The binder, an antibody Fv, covered a surface formed mainly by β-strands, together with adjoining loops, on a MaoC-like domain-containing protein from candidate-phyla bacteria. Charged side chains dominated this surface, interspersed with small hydrophobic patches. All structures and effects reported here were computed rather than measured.

Target sequence: MFYFEDVVVGEPLETPGRTLTEADIVQYVGLTGEWEPRTTDEVAASLAETKGRVIPDLLPLCMSSGLGWRVPQPPLAVLAFMGFEWKFSLPLRIGDTIRSRSRTAAKRSMKDGGVVVEEREILNQRGEVVQSGRLTLLVAKRPRK

Starting design: VH: EVQLVESGGGLVQPGKSLKLSCEASGFTFSSKEMHWVRQAPGRGLESVAYISKSSSLIKYADAVKGRFTVSRDNAKNLLFLQMNILKSEDTAMYYCARRYGTGLYWGQGTMVTVSS VL: DIQMTQSPSSLPASLGDRVTINCQASQDNLFSVNWYQQKPGKAPKLLIYYYGFLADGVPSRFSGSGSGRDSSFTISSLESEDIGSYYCQQSSITSRTFGPGTKLEIK

Predicted structure:
């Protein structure tokens, strides 16, 4: 486990890539019920501002959490997700490959753990930031012996 | 003690090339992303180039794209900036910098003057 | 694409004064804001990261605050060694943009 004391402010982490597929949209819509035409109807989406189907906005955020398990570092000992703020900058489409980069922007010790502010970016295959934000996490301290 | 020592600056004519070097010591160079930042005389700070620890991600300021190339030799603890097709507006103090938390730790700088 | 502004651009002050410098980003992109001091003829030095956290070894008379687009930097009681230029910097994993600087001078 990677505990609060092990966290280094500013140390970047980068995940492997993940290519987005039709199956990802189907699974997301099946789970959430979000039948928005921009993501499910190519004819309607082609006529919309997006000029074709896009990946559901929240799906890459969720995938970035999953990608965080695929870095060469022990899992962070997260006790709770306390909040997040997120911005959507560029659309993603089937066939795009995403990866996530993150760093701890600040940390603050508390009696029974610590608060970690993580900055996160999701990039496409061209290195463009498509989504970004902050997550506020409660992280365990190393167990006493 | 962390040290970043830039070298290779000097006076050059417009259109010519110059290669800057930065020698790092006092930390594990291969574990830190590195930056080049410049400051024209009497002016503010401007980011020039970024290079990740394995060189897998490199970014440039728009003003230098296609003309400057950043590179690193992790075995020798060296960072480089190859500057081609130099212009008078490239005249500046050039700083080598490494990540320090969410900010930067800076070297002493090396002066580049582009003039006829 | 983010522009940073600082005010004031020049700040004459007396020893012992409380000094405040403001910085604003053109958009709230959820980026970290850092503050640097550059003494005449020297390289910049990090003082403040993530709006208000002190870098190691920085005296407590320095402080910062802010969120979103807005950040401020304060010296609670100006000392002669504080003369120089002060820069805010927006810092994300993928971008670094400096403000234009504030020159702090003794009256």
């Amino acid at each position: 486990m990677f505990y609060f004391e092990d966290v280094v402010v500013g140390e970047p982490l980068e995940t492997p890539g993940r290519t987005l597929t039709e199956a990802d949209i189907v699974q997301y819509v099946g789970l959430t019920g979000e039948w928005e035409p921009r993501t499910t109807d190519e004819v309607a989406a082609s006529l919309a501002e997006t000029k074709g189907r896009v990946i559901p906005d929240l799906l890459p955020l969720c995938m970035s959490s999953g990608l965080g398990w695929r870095v060469p570092q022990p899992p962070l000992a997260v006790l709770a997700f306390m909040g997040f703020e997120w911005k959507f900058s560029l659309p993603l489409r089937i066939g795009d490959t995403i990866r996530s980069r993150s760093r701890t922007a600040a940390k603050r010790s508390m009696k029974d753990g610590g608060v970690v502010v993580e900055e996160r970016e999701i990039l496409n295959q061209r290195g463009e930031v498509v989504q970004s934000g902050r997550l506020t996490l409660l992280v365990a301290k190393r167990p006493r012996k | 003690e962390v040290q970043l020592v830039e070298s290779g600056g000097g006076l050059v004519q417009p259109g010519k090339s110059l290669k800057l070097s930065c020698e790092a010591s006092g930390f594990t160079f291969s574990s830190k992303e590195m930056h080049w930042v410049r400051q024209a005389p009497g002016r503010g700070l401007e980011s020039v180039a970024y290079i990740s620890k394995s060189s897998s991600l490199i970014k440039y300021a728009d003003a230098v794209k296609g003309r400057f190339t950043v590179s690193r030799d992790n075995a020798k603890n060296l960072l480089f900036l190859q500057m081609n097709i130099l212009k008078s507006e490239d005249t500046a103090m050039y700083y080598c910098a490494r990540r320090y938390g969410t900010g930067l730790y800076w070297g002493q700088g090396t002066m580049v003057t582009v003039s006829s | 694409d983010i522009q940073m502004t600082q005010s004031p651009s020049s700040l004459p002050a007396s020893l012992g004064d409380r000094v405040t410098i403001n910085c604003q980003a053109s958009q709230d992109n959820l980026f970290s804001v850092n503050w640097y001091q550059q003494k005449p003829g020297k390289a910049p030095k990090l003082l403040i990261y993530y709006y208000g956290f002190l870098a190691d070894g920085v005296p407590s008379r320095f402080s910062g605050s802010g969120s979103g687009r807005d950040s401020s930097f304060t010296i609670s009681s100006l000392e002669s060694e504080d003369i120089g230029s002060y820069y805010c910097q927006q810092s994300s994993i993928t971008s670094r943009t400096f403000g234009p600087g504030t020159k702090l001078e003794i009256k």

Each chain was numbered sequentially. The prefixes H: and L: denote the binder's heavy and light chains, and unprefixed residues belong to the target. Each mutant was built on, and compared with, the best design up to that point, termed the template.

## Mutant 1: H:G101K

H:G101K was classed as affinity-enhancing in the prediction. In CDR-H3, the glycine had only grazed Val9 and Gly10, whereas lysine packed against Val9, probably benefiting from the long aliphatic part of its side chain. L:Leu30 also gained packing on Gly133, and L:Phe53 on Arg108. This mutant became the template.

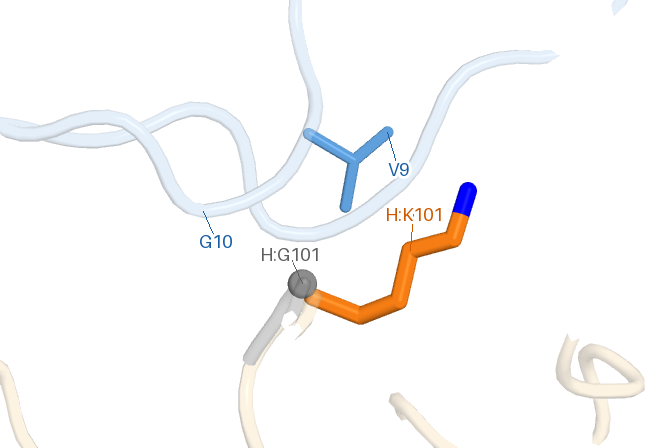
H:G101K beside Val9 and Gly10, with the old side chain in gray, the new one in orange and target residues in blue. Each close-up shows one of several predicted models, with close polar atoms joined by dashes; the text follows the consensus of the predictions, so the two can differ.

## Mutant 2: H:E33D + L:S92G

The H:E33D + L:S92G mutant showed better predicted binding. In CDR-H1, the glutamate had packed on Pro12, while the shorter aspartate formed a salt bridge with Arg101. In CDR-L3, glycine retained the serine's backbone hydrogen bond to Arg103. The salt bridge was a plausible source of the gain, although neither mutation was tested alone. Both were carried forward.

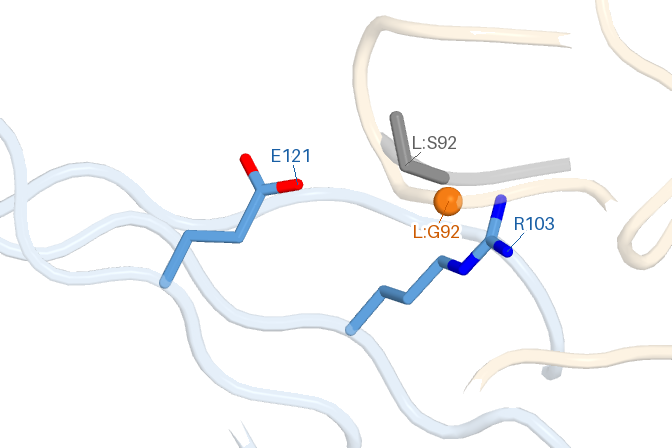
L:S92G with Arg103 and Glu121.

## Mutant 3: H:S56N

H:S56N roughly matched the template in predicted binding. The CDR-H2 serine had lain just within reach of Glu14, and asparagine hydrogen-bonded to both Glu14 and Arg101. These bonds may only have replaced similar bonds to water. Serine was retained.

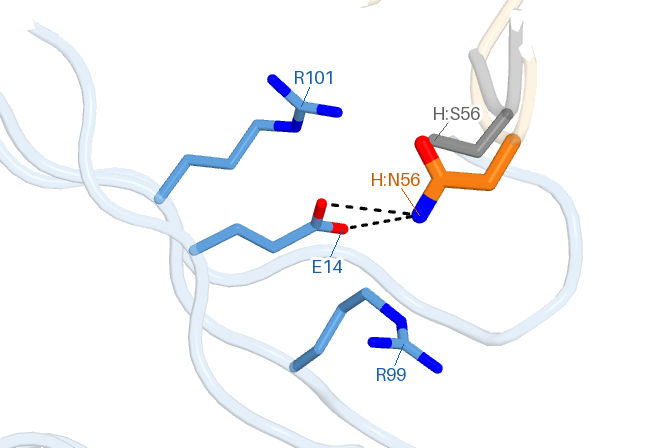
H:S56N with the target's Glu14, Arg99 and Arg101.

## Mutant 4: H:T102W

H:T102W amounted to a severe downgrade in predicted binding. The CDR-H3 threonine had packed on Arg103 and Ala105, but with tryptophan the complex could not be modelled reliably. The indole ring was presumably too large for the site, and the mutation was discarded.

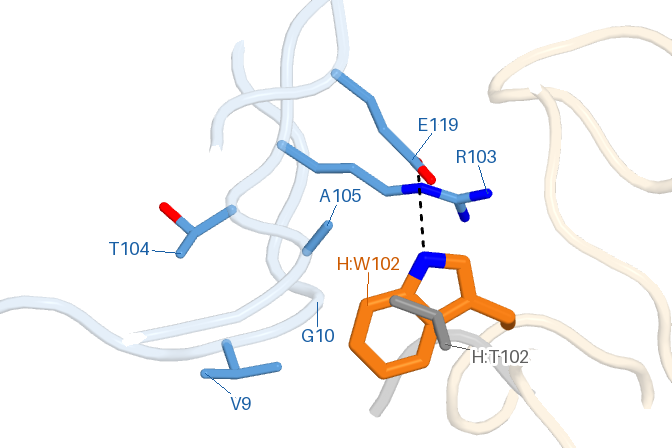
H:T102W among Val9, Gly10, Arg103, Thr104, Ala105 and Glu119.

## Mutant 5: L:S32E

L:S32E appeared to impair modelled binding greatly. The CDR-L1 serine had hydrogen-bonded to Glu119 through both backbone and side chain. Glutamate yielded no dependable structure, perhaps because it forced a longer, negatively charged group against Glu119. The template was unchanged.

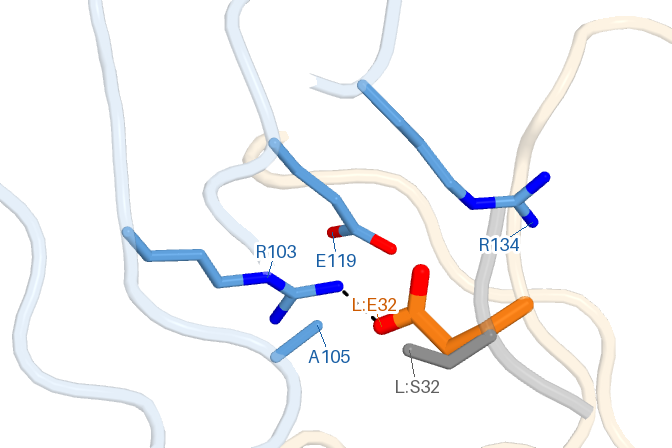
L:S32E with Arg103, Ala105, Glu119 and Arg134.

## Mutant 6: H:T102E

Predicted binding by H:T102E trailed far behind that of the template. As with tryptophan, no trustworthy binding arrangement emerged, even though an acid might have paired with Arg103. Both replacements outsized threonine, suggesting that the space against Arg103 and Ala105 required a compact residue. Threonine was kept.

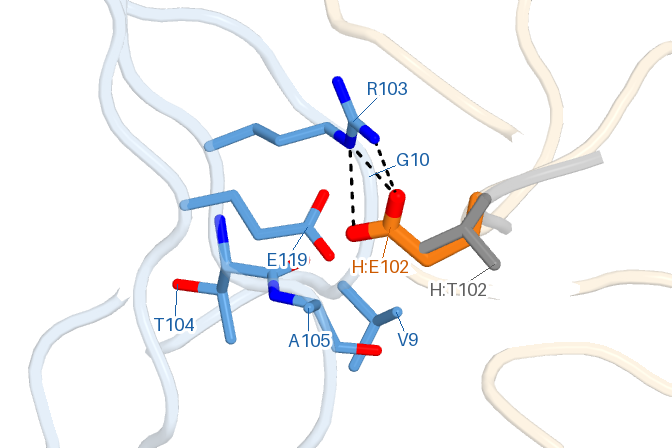
H:T102E near Val9, Gly10, Arg103, Thr104, Ala105 and Glu119.

## Mutant 7: L:S91T + L:G92V

L:S91T + L:G92V was predicted to be affinity-reducing. Both CDR-L3 positions lost their backbone hydrogen bonds to Arg103, leaving threonine in marginal contact with that residue and valine with Arg103 and Glu121. L:Phe31 gained packing on Gly133. Adjacent β-branched residues may have distorted the loop, but their separate effects were unresolved. Neither was adopted.

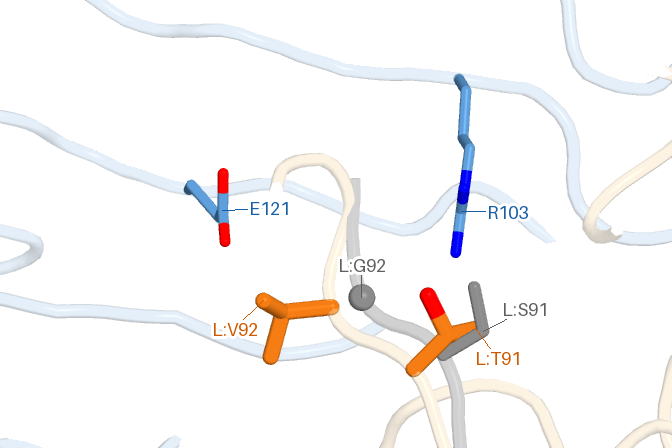
L:S91T + L:G92V with Arg103 and Glu121.

## Mutant 8: H:S56D

The H:S56D mutant showed essentially unchanged predicted binding. Where serine had made little contact, aspartate formed a salt bridge with the target's Arg99 but also approached the like-charged Glu14. Attraction and repulsion may have cancelled, although the similar result with asparagine suggested that this position was simply tolerant. Serine remained.

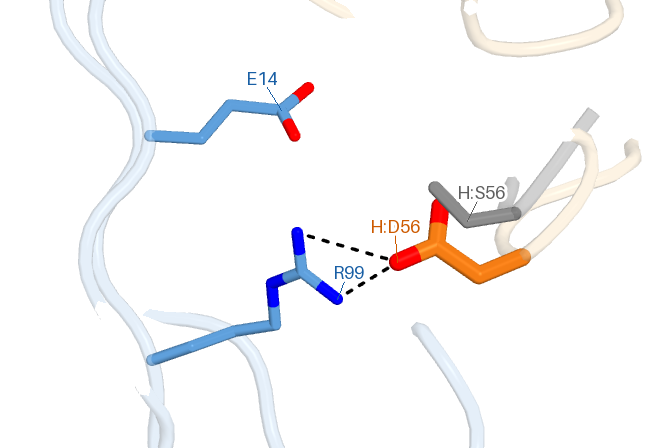
H:S56D with the target's Glu14 and Arg99.

## Mutant 9: H:L57I + L:G92S

H:L57I + L:G92S underperformed the template in predicted binding. The CDR-H2 leucine had packed on Leu123 and Gly127, whereas isoleucine lay against the target's Arg99 and Arg101, arguably poorer partners for a hydrophobic group. The restored L:Ser92 kept the backbone bond to Arg103 and added a hydrogen bond to Glu121, while L:Phe31 lost its packing on Glu121. The decline could not be assigned to either mutation, and both were dropped.

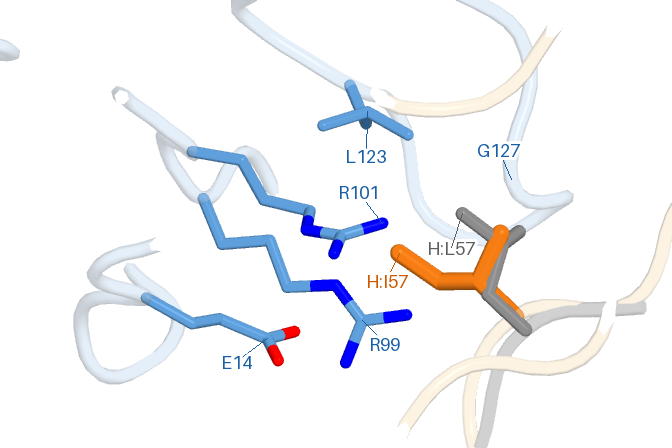
H:L57I with the target's Glu14, Arg99, Arg101, Leu123 and Gly127.

## Mutant 10: L:S32T

L:S32T represented a downgrade in expected binding. Threonine preserved the backbone hydrogen bond to Glu119 but not the side-chain bond, and L:Phe31 again lost contact with Glu121. The added methyl group may have turned the hydroxyl away from its partner. The template was retained.

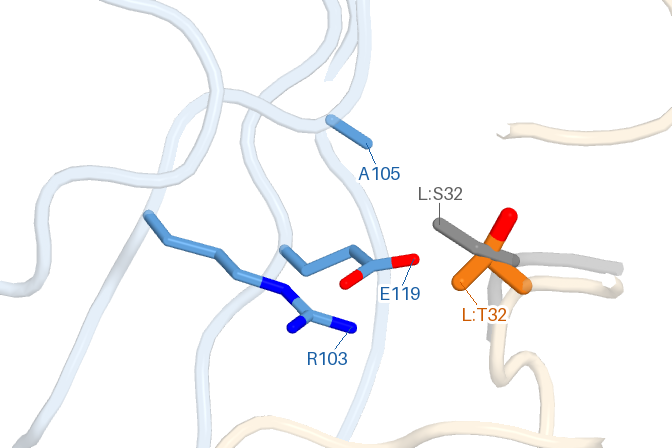
L:S32T with Arg103, Ala105 and Glu119.

## Mutant 11: L:S32D

L:S32D appeared to weaken predicted binding. Aspartate kept the backbone bond to Glu119 and formed a salt bridge with Arg103, while L:Thr94 gained a hydrogen bond to Glu121. However, serine's side-chain bond gave way to an acid pressed against Glu119. Together with the glutamate and threonine results, this implied that the site favored a small, well-oriented hydrogen-bond donor. Serine was kept.

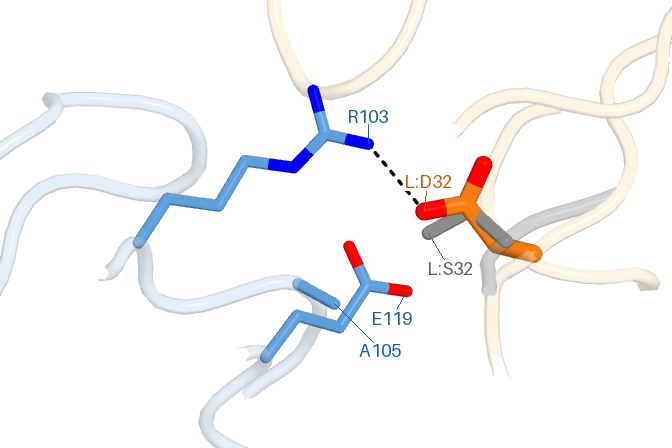
L:S32D with Arg103, Ala105 and Glu119.

## Mutant 12: H:K53R + L:Y51I

Modelled binding by H:K53R + L:Y51I fell short of the template's. In CDR-H2, arginine hydrogen-bonded to the backbone of Pro12, which lysine had only brushed. In CDR-L2, isoleucine, like tyrosine, scarcely reached Arg134. Elsewhere, L:Thr94 gained a bond to Glu121 and L:Gly92 lost its backbone bond to Arg103. That loss may have mattered, but the direct contacts did not explain the decline. The pair was discarded.

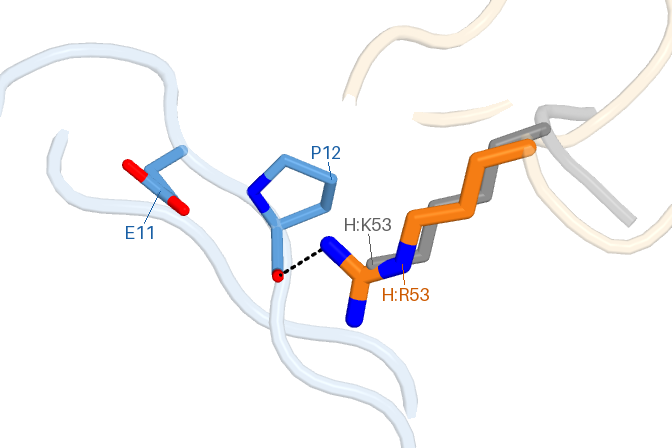
H:K53R with Glu11 and Pro12.

## Mutant 13: H:R99G

H:R99G was affinity-enhancing according to the prediction. The CDR-H3 arginine had packed along Gly10, Glu11 and Pro12, with a hydrogen bond to the Gly10 backbone and a salt bridge to Glu11. Glycine made no persistent contact, and L:Phe31 lost its packing on Glu121. However, H:Lys53 gained a hydrogen bond to the Pro12 backbone, H:Ser56 bonded to Glu14, and L:Ile93 packed on Glu119. Removing the bulky side chain may have let neighboring loops settle more favorably. This mutant became the template.

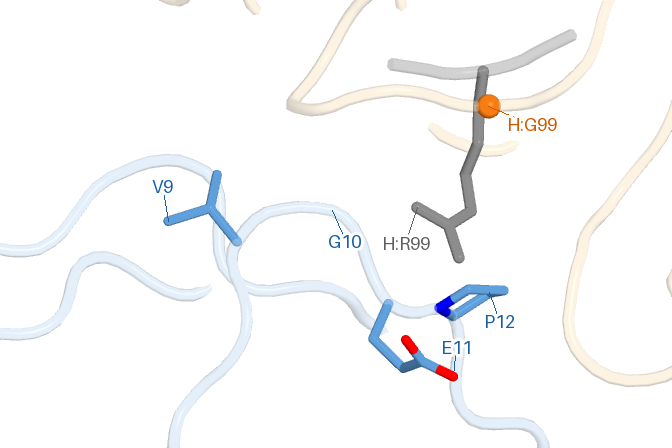
H:R99G beside Val9, Gly10, Glu11 and Pro12.

## Mutant 14: L:S91K

The L:S91K mutant showed poorer predicted binding. Serine's backbone and side-chain hydrogen bonds to Arg103 were replaced by packing that brought two positive charges together. The bonds from L:Gly92 to Arg103 and L:Asn29 to Lys87 disappeared, as did L:Ile93 packing on Arg101. New L:Phe31 contacts with Glu119, Glu121 and Ser132 apparently did not compensate. As in the threonine-containing double mutant, a larger residue seemed to disrupt bonding to Arg103. Serine was retained.

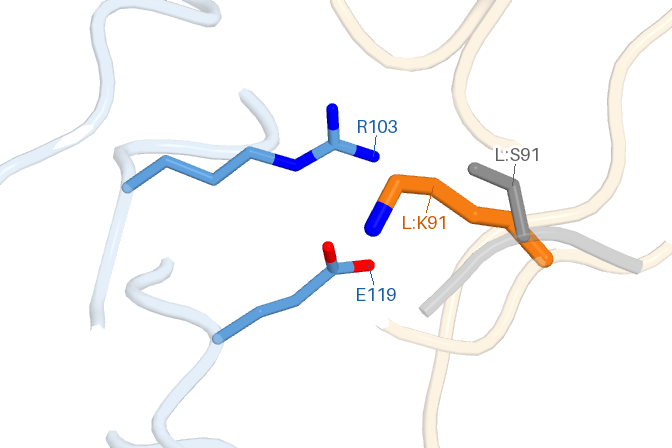
L:S91K with Arg103 and Glu119.

## Mutant 15: L:Y50K

L:Y50K ranked below the template in predicted binding. Lysine packed on the same residues as the CDR-L2 tyrosine, namely Ala105, Ala106 and Val117, but a flexible, charged chain probably suited this hydrophobic patch less well than a ring. Arg101 exchanged its bonds with H:Asp33 and H:Tyr50 for contacts with H:Ser56 and H:Leu57, and at Lys87, L:Leu30 packing replaced the L:Asn29 hydrogen bond. The mutation was not adopted.

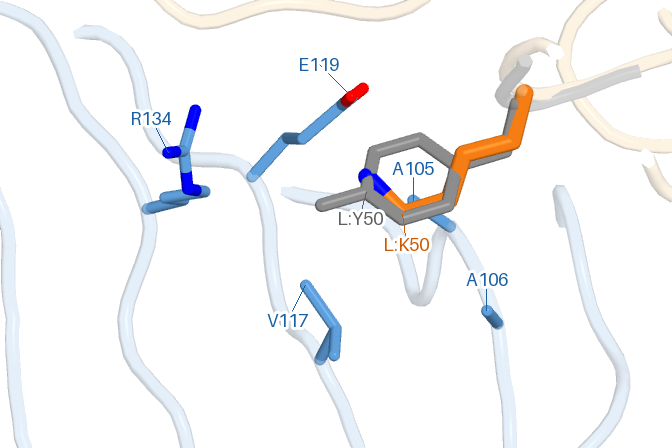
L:Y50K with Ala105, Ala106, Val117, Glu119 and Arg134.

## Requirements of the target surface

The best design overall was mutant 13, carrying H:E33D + H:R99G + H:G101K + L:S92G. Its predicted binding far exceeded that of the starting design, and its interface was modelled with confidence.

Final design: VH: EVQLVESGGGLVQPGKSLKLSCEASGFTFSSKDMHWVRQAPGRGLESVAYISKSSSLIKYADAVKGRFTVSRDNAKNLLFLQMNILKSEDTAMYYCARGYKTGLYWGQGTMVTVSS VL: DIQMTQSPSSLPASLGDRVTINCQASQDNLFSVNWYQQKPGKAPKLLIYYYGFLADGVPSRFSGSGSGRDSSFTISSLESEDIGSYYCQQSGITSRTFGPGTKLEIK

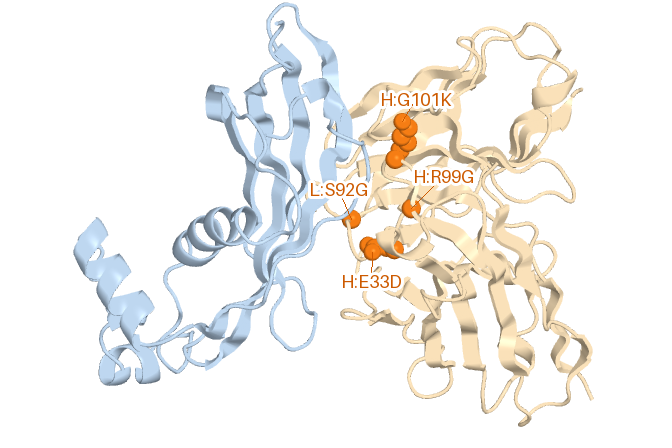
The final complex, with the target in pale blue, the binder in pale orange and side chains differing from the start as orange spheres.

The predictions favored small residues around Arg103 and Glu119: serine at L:32 and L:91 for hydrogen bonding, threonine at H:102 for packing, and glycine at L:92, although that was only varied in combination. They favored an aromatic ring at L:50 over Ala105, Ala106 and Val117, lysine at H:101 against Val9, and glycine over arginine at H:99. The preferred design also paired H:Asp33 with Arg101 and placed H:Leu57 on Leu123 and Gly127. L:Leu30 and L:Ile93 packed extensively on the strands but were never varied, while H:56 tolerated the small polar residues tested.

The changes to avoid, on these predictions, were added bulk at H:102, L:32 or L:91, an acid facing Glu119, and a lysine against Arg103 or the hydrophobic patch. Extra hydrogen bonds or salt bridges did not by themselves ensure better predicted binding.